Engineer: What is the exposed phenylalanine on a loop beside this site's helices doing? The target is an anti-sigma factor antagonist from an unclassified Candidatus Omnitrophota bacterium, and the binder is a nanobody, numbered sequentially.

Target sequence: MKIQMTNQGDVSVVELEGELDFHSSPELRSRLGELASKQAPKILIDLKKVGYMDSSGIATFVEAFQKTKRYHGRLILADLTPAVRGIFEIAKLESIFEIATDQDEAMNRFAGKN

Starting nanobody: QVQLVESGGGLVQPRGSLRLSCAASGFDDPILLMSWYRQAPGKEREMVSTILIGIGEINYSDSVKGRFTISRDNAKNTVYLHMNSLKPEDTAVYYCNAFGRGPLPWGQGTQVTVSS

This is the structural model for those sequences.
């Protein structure tokens, strides 16, 4: 699992590459926990290069989402691959997570009406 | 209004067994995911097991795979963690977490102590 973190204005951009499972999720949990501890107002997680995710990966995003909501931050998932999108649709996770087609859409949402 | 209550902890001998329960109440919408976490003294809370409720997908950390089993009672919004072949390293406070609408508080946890 590769994790790249950058800032675009007040948006924290987290780009992931590889597989997200019990082996890789602890590092991601730590990096997202750092953003939440600093109360990052806007977190974008780009999943374009994530070819596999299991329930442990989903639980990691759940924890980050719950932490972000506590300080009224906003977390958007973007660029879901077909494999990941399939899991989200079957488990009905799109009803709770904010999901954008790509980074440009996510940035527009962060910049537009809240 | 939303509550998670962990129970079933206790003192057990090595290679013993224990069943933890996580009862969820006050949810207006279906719970989508439930997880067990544990926190040993001086360590960060770590994920142990997860279940995606709708599709029944279950995953375990390597440290418990083959020894712990997660199950649920569909009628009661209750998830169980069946712990077998317990080791002193499993000593921790065990917490459950659930994902649905709104922010979800952690429960108080339940202590599991495996004697050395």
């Amino acid at each position: 699992m590769k994790i790249q973190m950058t800032n675009q204005g007040d948006v924290s951009v987290v780009e992931l590459e590889g597989e997200l499972d019990f082996h890789s999720s602890p590092e991601l949990r730590s990096r997202l926990g750092e953003l939440a501890s600093k109360q990052a107002p806007k977190i974008l997680i780009d999943l374009k290069k994530v070819g596999y995710m299991d329930s442990s990966g989903i639980a990691t995003f759940v924890e980050a989402f719950q932490k972000t909501k506590r300080y009224h931050g906003r977390l958007i998932l973007a660029d879901l691959t077909p494999a990941v999108r399939g899991i989200f649709e079957i488990a009905k996770l799109e009803s709770i997570f904010e999901i954008a087609t790509d980074q440009d859409e996510a940035m527009n949402r962060f910049a537009g009406k809240n | 209004q939303v509550q998670l209550v962990e129970s079933g902890g206790g003192l057990v001998q090595p290679r013993g067994s224990l069943r933890l329960s996580c009862a969820a109440s006050g949810f207006d919408d279906p719970i989508l995911l439930m997880s067990w976490y544990r926190q040993a003294p001086g360590k960060e809370r770590e994920m142990v097991s997860t279940i995606l409720i709708g599709i029944g997908e279950i995953n375990y950390s390597d440290s418990v795979k083959g020894r712990f089993t997660i199950s649920r009672d569909n009628a009661k919004n209750t998830v169980y963690l069946h712990m077998n072949s317990l080791k002193p390293e499993d000593t921790a406070v065990y917490y459950c977490n659930a994902f649905g609408r709104g922010p979800l508080p952690w429960g108080q946890g339940t202590q599991v102590t495996v004697s050395s």

Analyst: That is the target's Phe22, which lies against the binder's Met47, Asn59 and Ser61. The binder's CDR2 meets Ser55, Ile90 and Ala91, while CDR1 and CDR3 share a hydrophobic patch around Leu93 and Ile96. Every structure and binding effect here comes from computation, not experiment.

Engineer: Taking each variant against the best design so far, does p.Leu32Tyr in CDR1 strengthen, weaken or preserve binding?

Analyst: Weakens, by this estimate. Leucine touches the target's Leu93 and Ile96; tyrosine keeps Ile96 but trades Leu93 for Lys92. The larger, polar-tipped ring may fit less well, despite new CDR3 contacts.

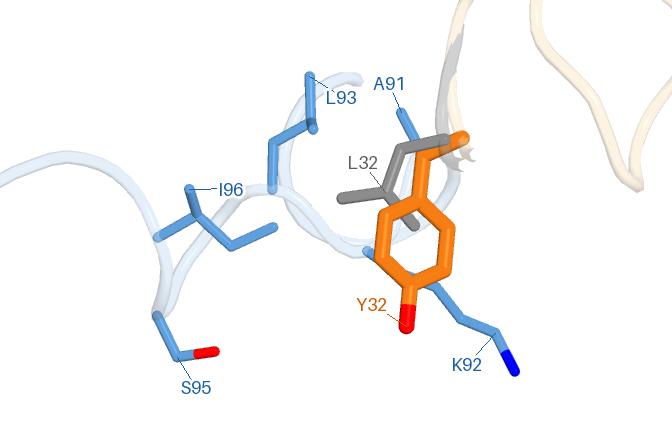
p.Leu32Tyr near target Lys92, Leu93 and Ile96, with the old side chain gray, the new one orange and target residues blue. Only one of the repeated predictions is pictured each time, with dashes for its possible hydrogen bonds; the discussion ignores those that don't recur across predictions.

Engineer: Classify the predicted effect of p.Thr50Arg/p.Asn59Met in CDR2: enhancing, neutral or detrimental?

Analyst: Strongly detrimental. Both original residues hydrogen-bond to the target's Ser55, and Asn59 also touches Phe22 and Asp54. The variant has no reliable docking arrangement. Long side chains may crowd this polar spot, but neither substitution can be singled out.

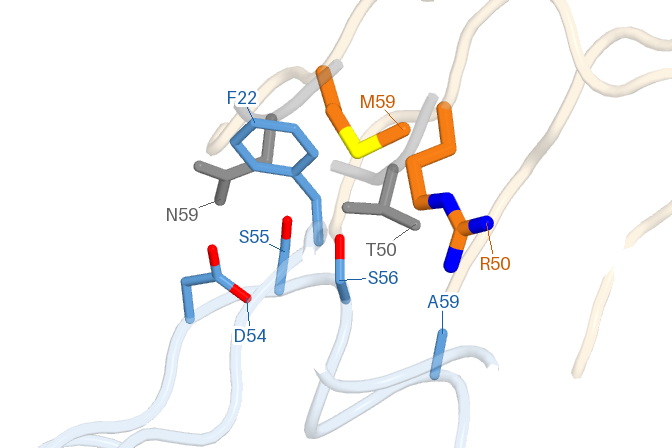
p.Thr50Arg/p.Asn59Met near target Phe22, Asp54 and Ser55.

Engineer: Suppose I say p.Gly54Leu, also in CDR2, would impair recognition. True?

Analyst: Not true; recognition is predicted to improve. Glycine makes no lasting contact, whereas leucine rests against the target's Ala91 and Lys92, probably covering nonpolar surface that was left bare. The binder's Tyr37 also gains a hydrogen bond to Glu63. Leu54 is carried forward.

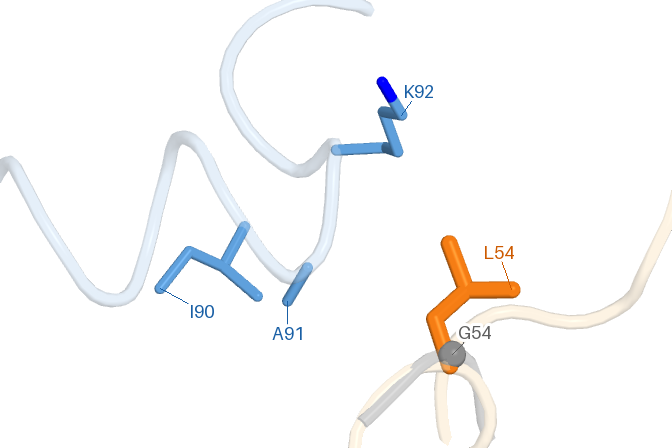
p.Gly54Leu near target Ile90, Ala91 and Lys92.

Engineer: Is the CDR2 variant p.Leu52Tyr/p.Ile55Tyr predicted to be the better binder?

Analyst: No, predicted far worse. Leu52 sits against the target's Ser55 and Ile58, and Ile55 against Ile90. With two tyrosines, the complex cannot be modelled with confidence. The rings may be too bulky, though their separate effects are unknown.

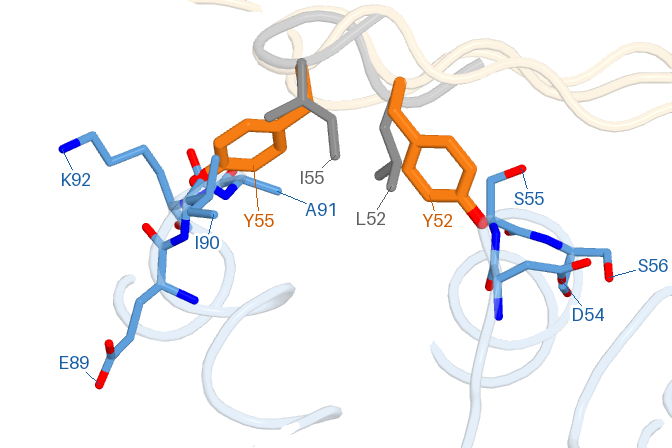
p.Leu52Tyr/p.Ile55Tyr laid onto the earlier design's pose, near target Ser55, Ile90 and Ala91.

Engineer: Up, down or flat: predicted binding after p.Leu32Ile?

Analyst: Down. In the best design so far, Leu32 reaches the target's Lys92, Leu93 and Ile96. Isoleucine misses Lys92, and the binder's Leu33 loses Ile58 and its Tyr37 loses Glu63. Since these side chains are isomers, branching nearer the backbone is a likely cause.

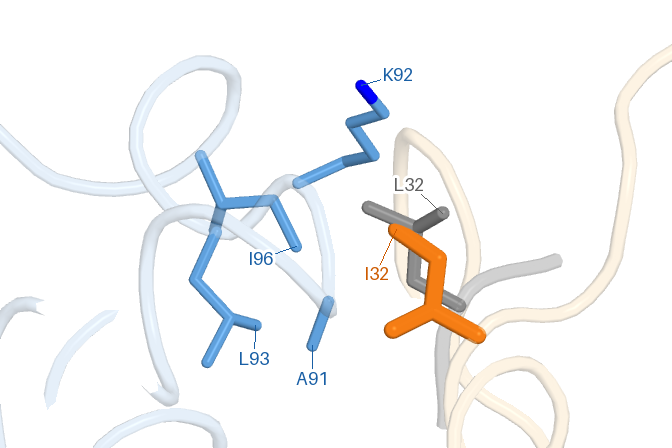
p.Leu32Ile near target Lys92, Leu93 and Ile96.

Engineer: Would p.Asn59His bind better or worse than the best design so far?

Analyst: Much worse, in the prediction. Asparagine fits against the target's Phe22 and Asp54 while hydrogen-bonding to Ser55. With histidine, no dependable pose emerges. Histidine can form hydrogen bonds too, so its size or geometry may be the obstacle.

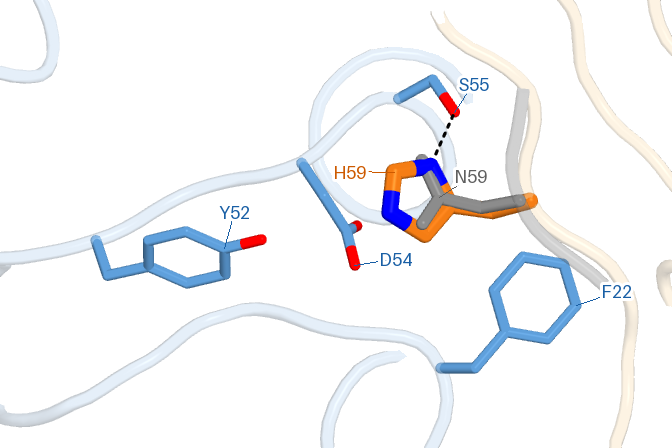
p.Asn59His near target Phe22, Asp54 and Ser55.

Engineer: What is your estimate for p.Leu52Ser: stronger, weaker or preserved binding?

Analyst: Far weaker, by this estimate. Leucine covers the target's Ser55 and Ile58, and with serine the binder's placement becomes uncertain. A small hydroxyl side chain would presumably leave a gap beside the hydrophobic Ile58.

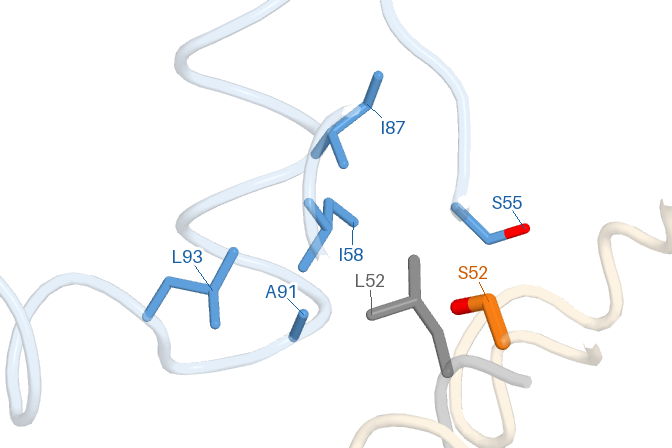
p.Leu52Ser near target Ser55, Ile58 and Ile87.

Engineer: Is p.Leu32Met/p.Asn97His, spanning CDR1 and CDR3, expected to be enhancing, neutral or detrimental?

Analyst: Markedly detrimental. Methionine keeps the target's Lys92 and Ile96 but loses Leu93, while histidine retains asparagine's hydrogen bond to Gln66. CDR3 even gains contacts with Phe65 and Gln66. These modest changes do not explain so large a drop, and either substitution could be responsible.

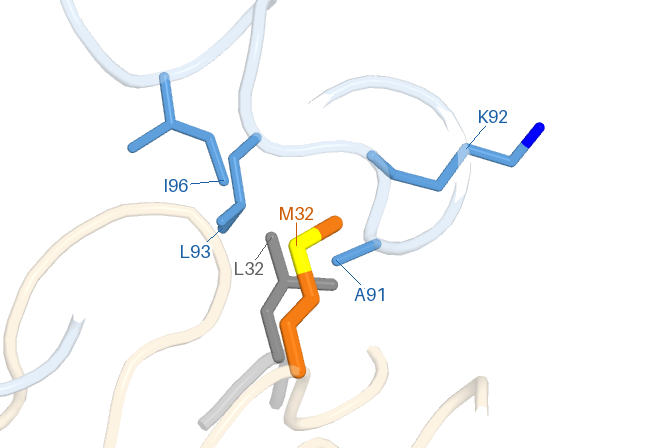
p.Leu32Met near target Lys92, Leu93 and Ile96.

Engineer: True or not: p.Phe99Leu in CDR3 would impair recognition?

Analyst: Not true; modelled recognition improves. Phenylalanine touches the target's Val62, Phe65, Leu93, Ile96 and Phe97, while leucine keeps only Val62 and Ile96. However, the binder's Pro103 now meets Phe65, and its Trp106 and Leu104 backbone hydrogen-bond to Gln66, replacing the bond from Asn97. The smaller side chain may let the loop settle better, even though Leu54 slips off the target's Ala91. Leu99 is kept.

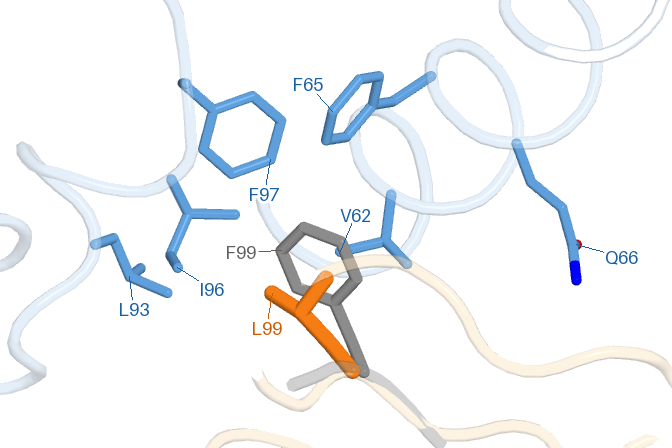
p.Phe99Leu near target Val62, Phe65 and Ile96.

Engineer: With Leu99 in place, is p.Asn59His predicted to be the better binder?

Analyst: No, predicted worse. This time the nanobody docks differently, with histidine against the target's Ile96, away from asparagine's partners Phe22, Asp54 and Ser55. Both histidine results suggest that the ring is poorly suited to the original spot.

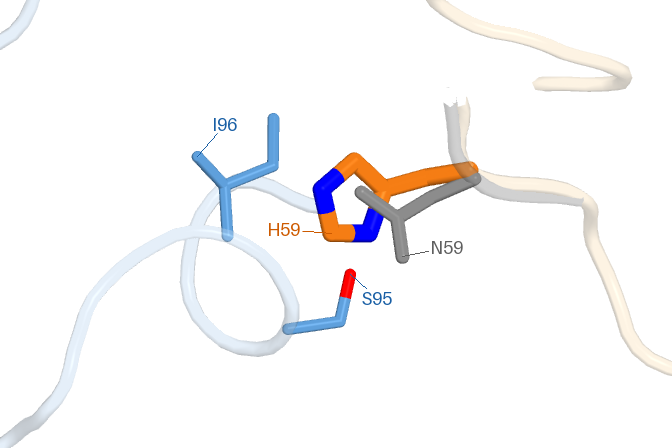
p.Asn59His near target Ser95 and Ile96, with the old binder laid onto the new pose.

Engineer: Does computed binding go up, down or stay flat after p.Glu57Gln in CDR2?

Analyst: Down. Glutamate sits near the target's similarly charged Asp54 and hydrogen-bonds to the Ser55 backbone. Glutamine removes the like-charge pairing and keeps both contacts, while the binder's Thr50 and Asn59 gain hydrogen bonds. All that looks favorable, so the contacts leave the decline unexplained.

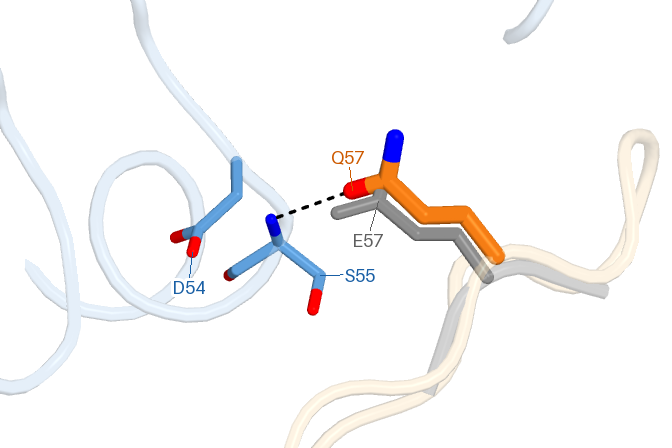
p.Glu57Gln near target Asp54 and Ser55.

Engineer: And p.Ile58Pro next door: better or worse than the best design so far?

Analyst: Predicted worse. The binder's Ile58 only grazes the target's Ser55, and proline makes no persistent contact. Yet neighboring Glu57 loses its hold on Asp54 and Ser55, and Tyr37 loses Glu63. Proline restricts the backbone and lacks an amide hydrogen, so it may distort this stretch of CDR2.

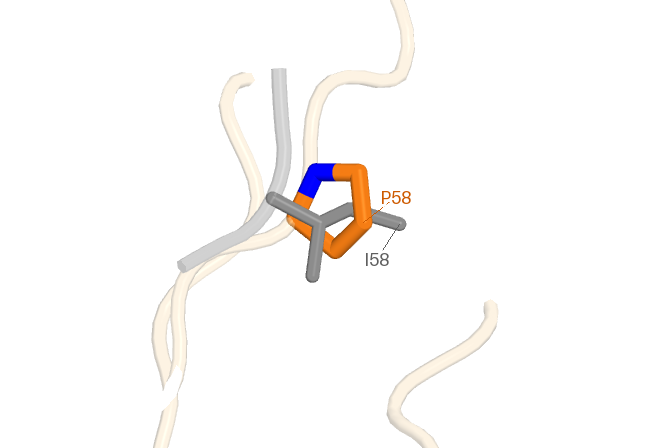
p.Ile58Pro, with the old binder laid onto the new pose and no target residue close enough to draw.

Engineer: By your estimate, does p.Pro103Lys in CDR3 strengthen, weaken or preserve binding?

Analyst: Weakens, by this estimate. Proline nestles against the target's Phe65 and Gln66, whereas lysine finds no stable partner. The binder's Leu33 and Leu104 pick up Val62, but CDR1 loses Leu93 and Ile58. A compact, rigid ring probably suits this helix face better than a flexible, charged chain.

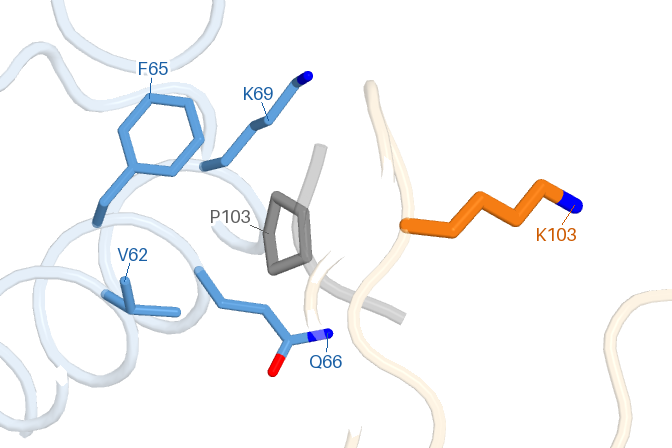
p.Pro103Lys near target Phe65, Gln66 and Lys69.

Engineer: How do the predictions classify p.Leu54Ile/p.Leu99Phe: enhancing, neutral or detrimental?

Analyst: Detrimental. Isoleucine touches the target's Lys92 just as leucine does. Phenylalanine regains its broad hydrophobic contacts, and the binder's Asn97 and Ala98 bond to Gln66, but Pro103 and Leu104 lose their hold on that helix. This agrees with the earlier preference for Leu99, although Ile54 may contribute.

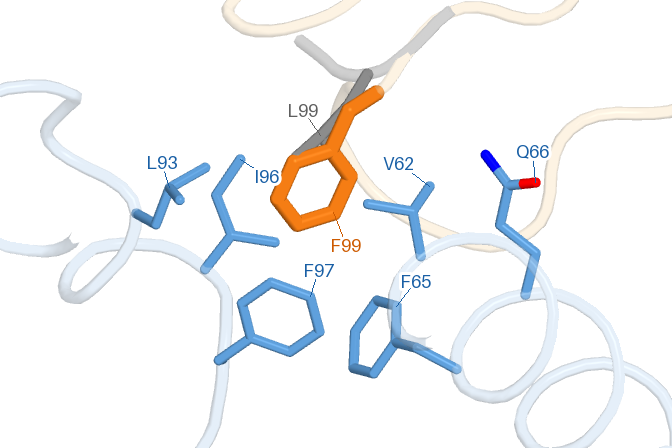
p.Leu99Phe near target Val62, Phe65 and Ile96.

Engineer: Is it true that p.Leu52Asn would impair recognition?

Analyst: True, predicted recognition is severely impaired. Leucine's contacts with the target's Ser55 and Ile58 give way to an unreliable pose. Asparagine is close to leucine in size but polar, so together with serine it suggests a need for hydrophobic bulk here.

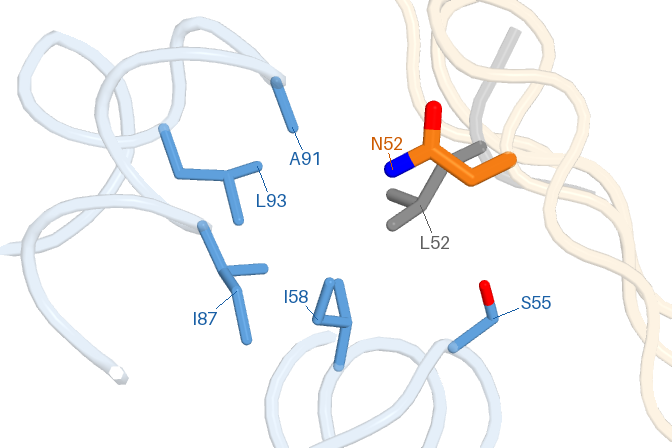
p.Leu52Asn near target Ser55, Ile58 and Ile87.

Engineer: Is p.Leu33Ile/p.Thr50Met, spanning CDR1 and CDR2, predicted to be the better binder?

Analyst: Yes, predicted better, and the pose shifts. The binder's residue 33 moves from the target's Ile58 and Ala59 to Leu93 and Ile96. Residue 50 gives up its Ser55 hydrogen bond to lie against Ala59 and Val62, a nonpolar surface that plausibly suits methionine. In the framework, Glu46 gains a salt bridge to Arg29, while Met47 leaves Phe22 and Arg45 approaches the similarly charged Arg70. Both substitutions are kept, with no way to divide the credit.

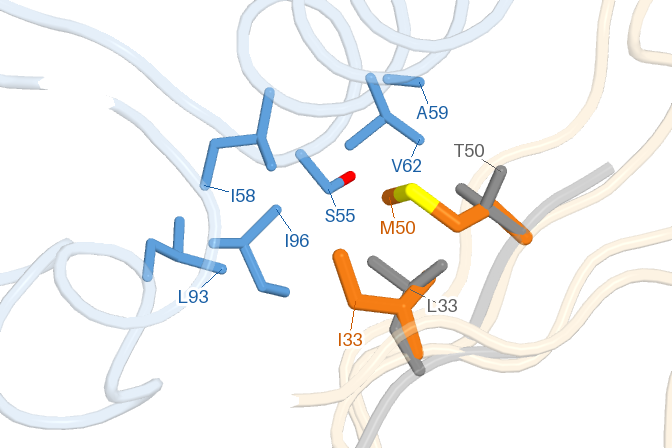
p.Leu33Ile/p.Thr50Met near target Ala59, Val62, Leu93 and Ile96, with the old binder laid onto the new pose.

Engineer: Which design is best overall?

Analyst: The one carrying p.Leu33Ile/p.Thr50Met/p.Gly54Leu/p.Phe99Leu. It is predicted to bind far better than the start, with a confidently modelled interface.

Final nanobody: QVQLVESGGGLVQPRGSLRLSCAASGFDDPILIMSWYRQAPGKEREMVSMILILIGEINYSDSVKGRFTISRDNAKNTVYLHMNSLKPEDTAVYYCNALGRGPLPWGQGTQVTVSS

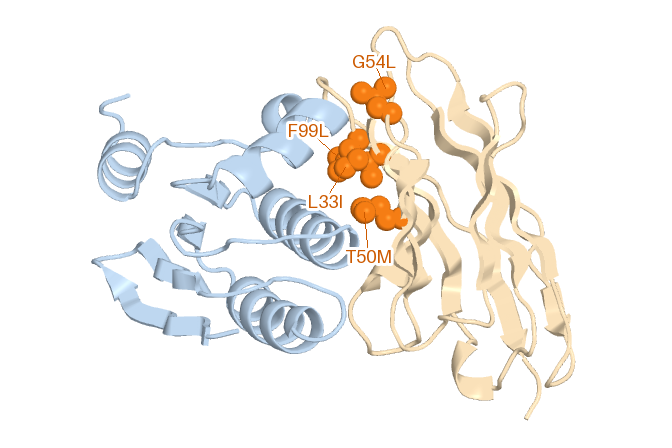
The whole final complex, with the target pale blue, the binder pale orange and side chains that differ from the start as orange spheres.

Engineer: So what does this target want from a binder?

Analyst: The predictions favor aliphatic side chains on its hydrophobic surfaces. The binder's Leu32, Ile33 and Leu99 surround the target's Ile96, with leucine preferred over phenylalanine at 99 despite touching less. Met47 and Met50 cover Ala59 and Val62. In CDR2, Leu52 meets the target's Ile58, Leu54 meets Ala91 and Lys92, and Ile55 meets Ile90. Polar binder residues complete the interface: Asn59 bonds to Ser56, Asn97 to Gln66 and Glu46 to Arg29. The target's Phe22 drops out of the final contacts.

On the binder, the predictions argue most strongly against polar replacements for Leu52 and histidine at 59. They also disfavor the replacements tried for Leu32, glutamine at 57, proline at 58 and lysine at 103, though all these preferences come from before the final shift in pose.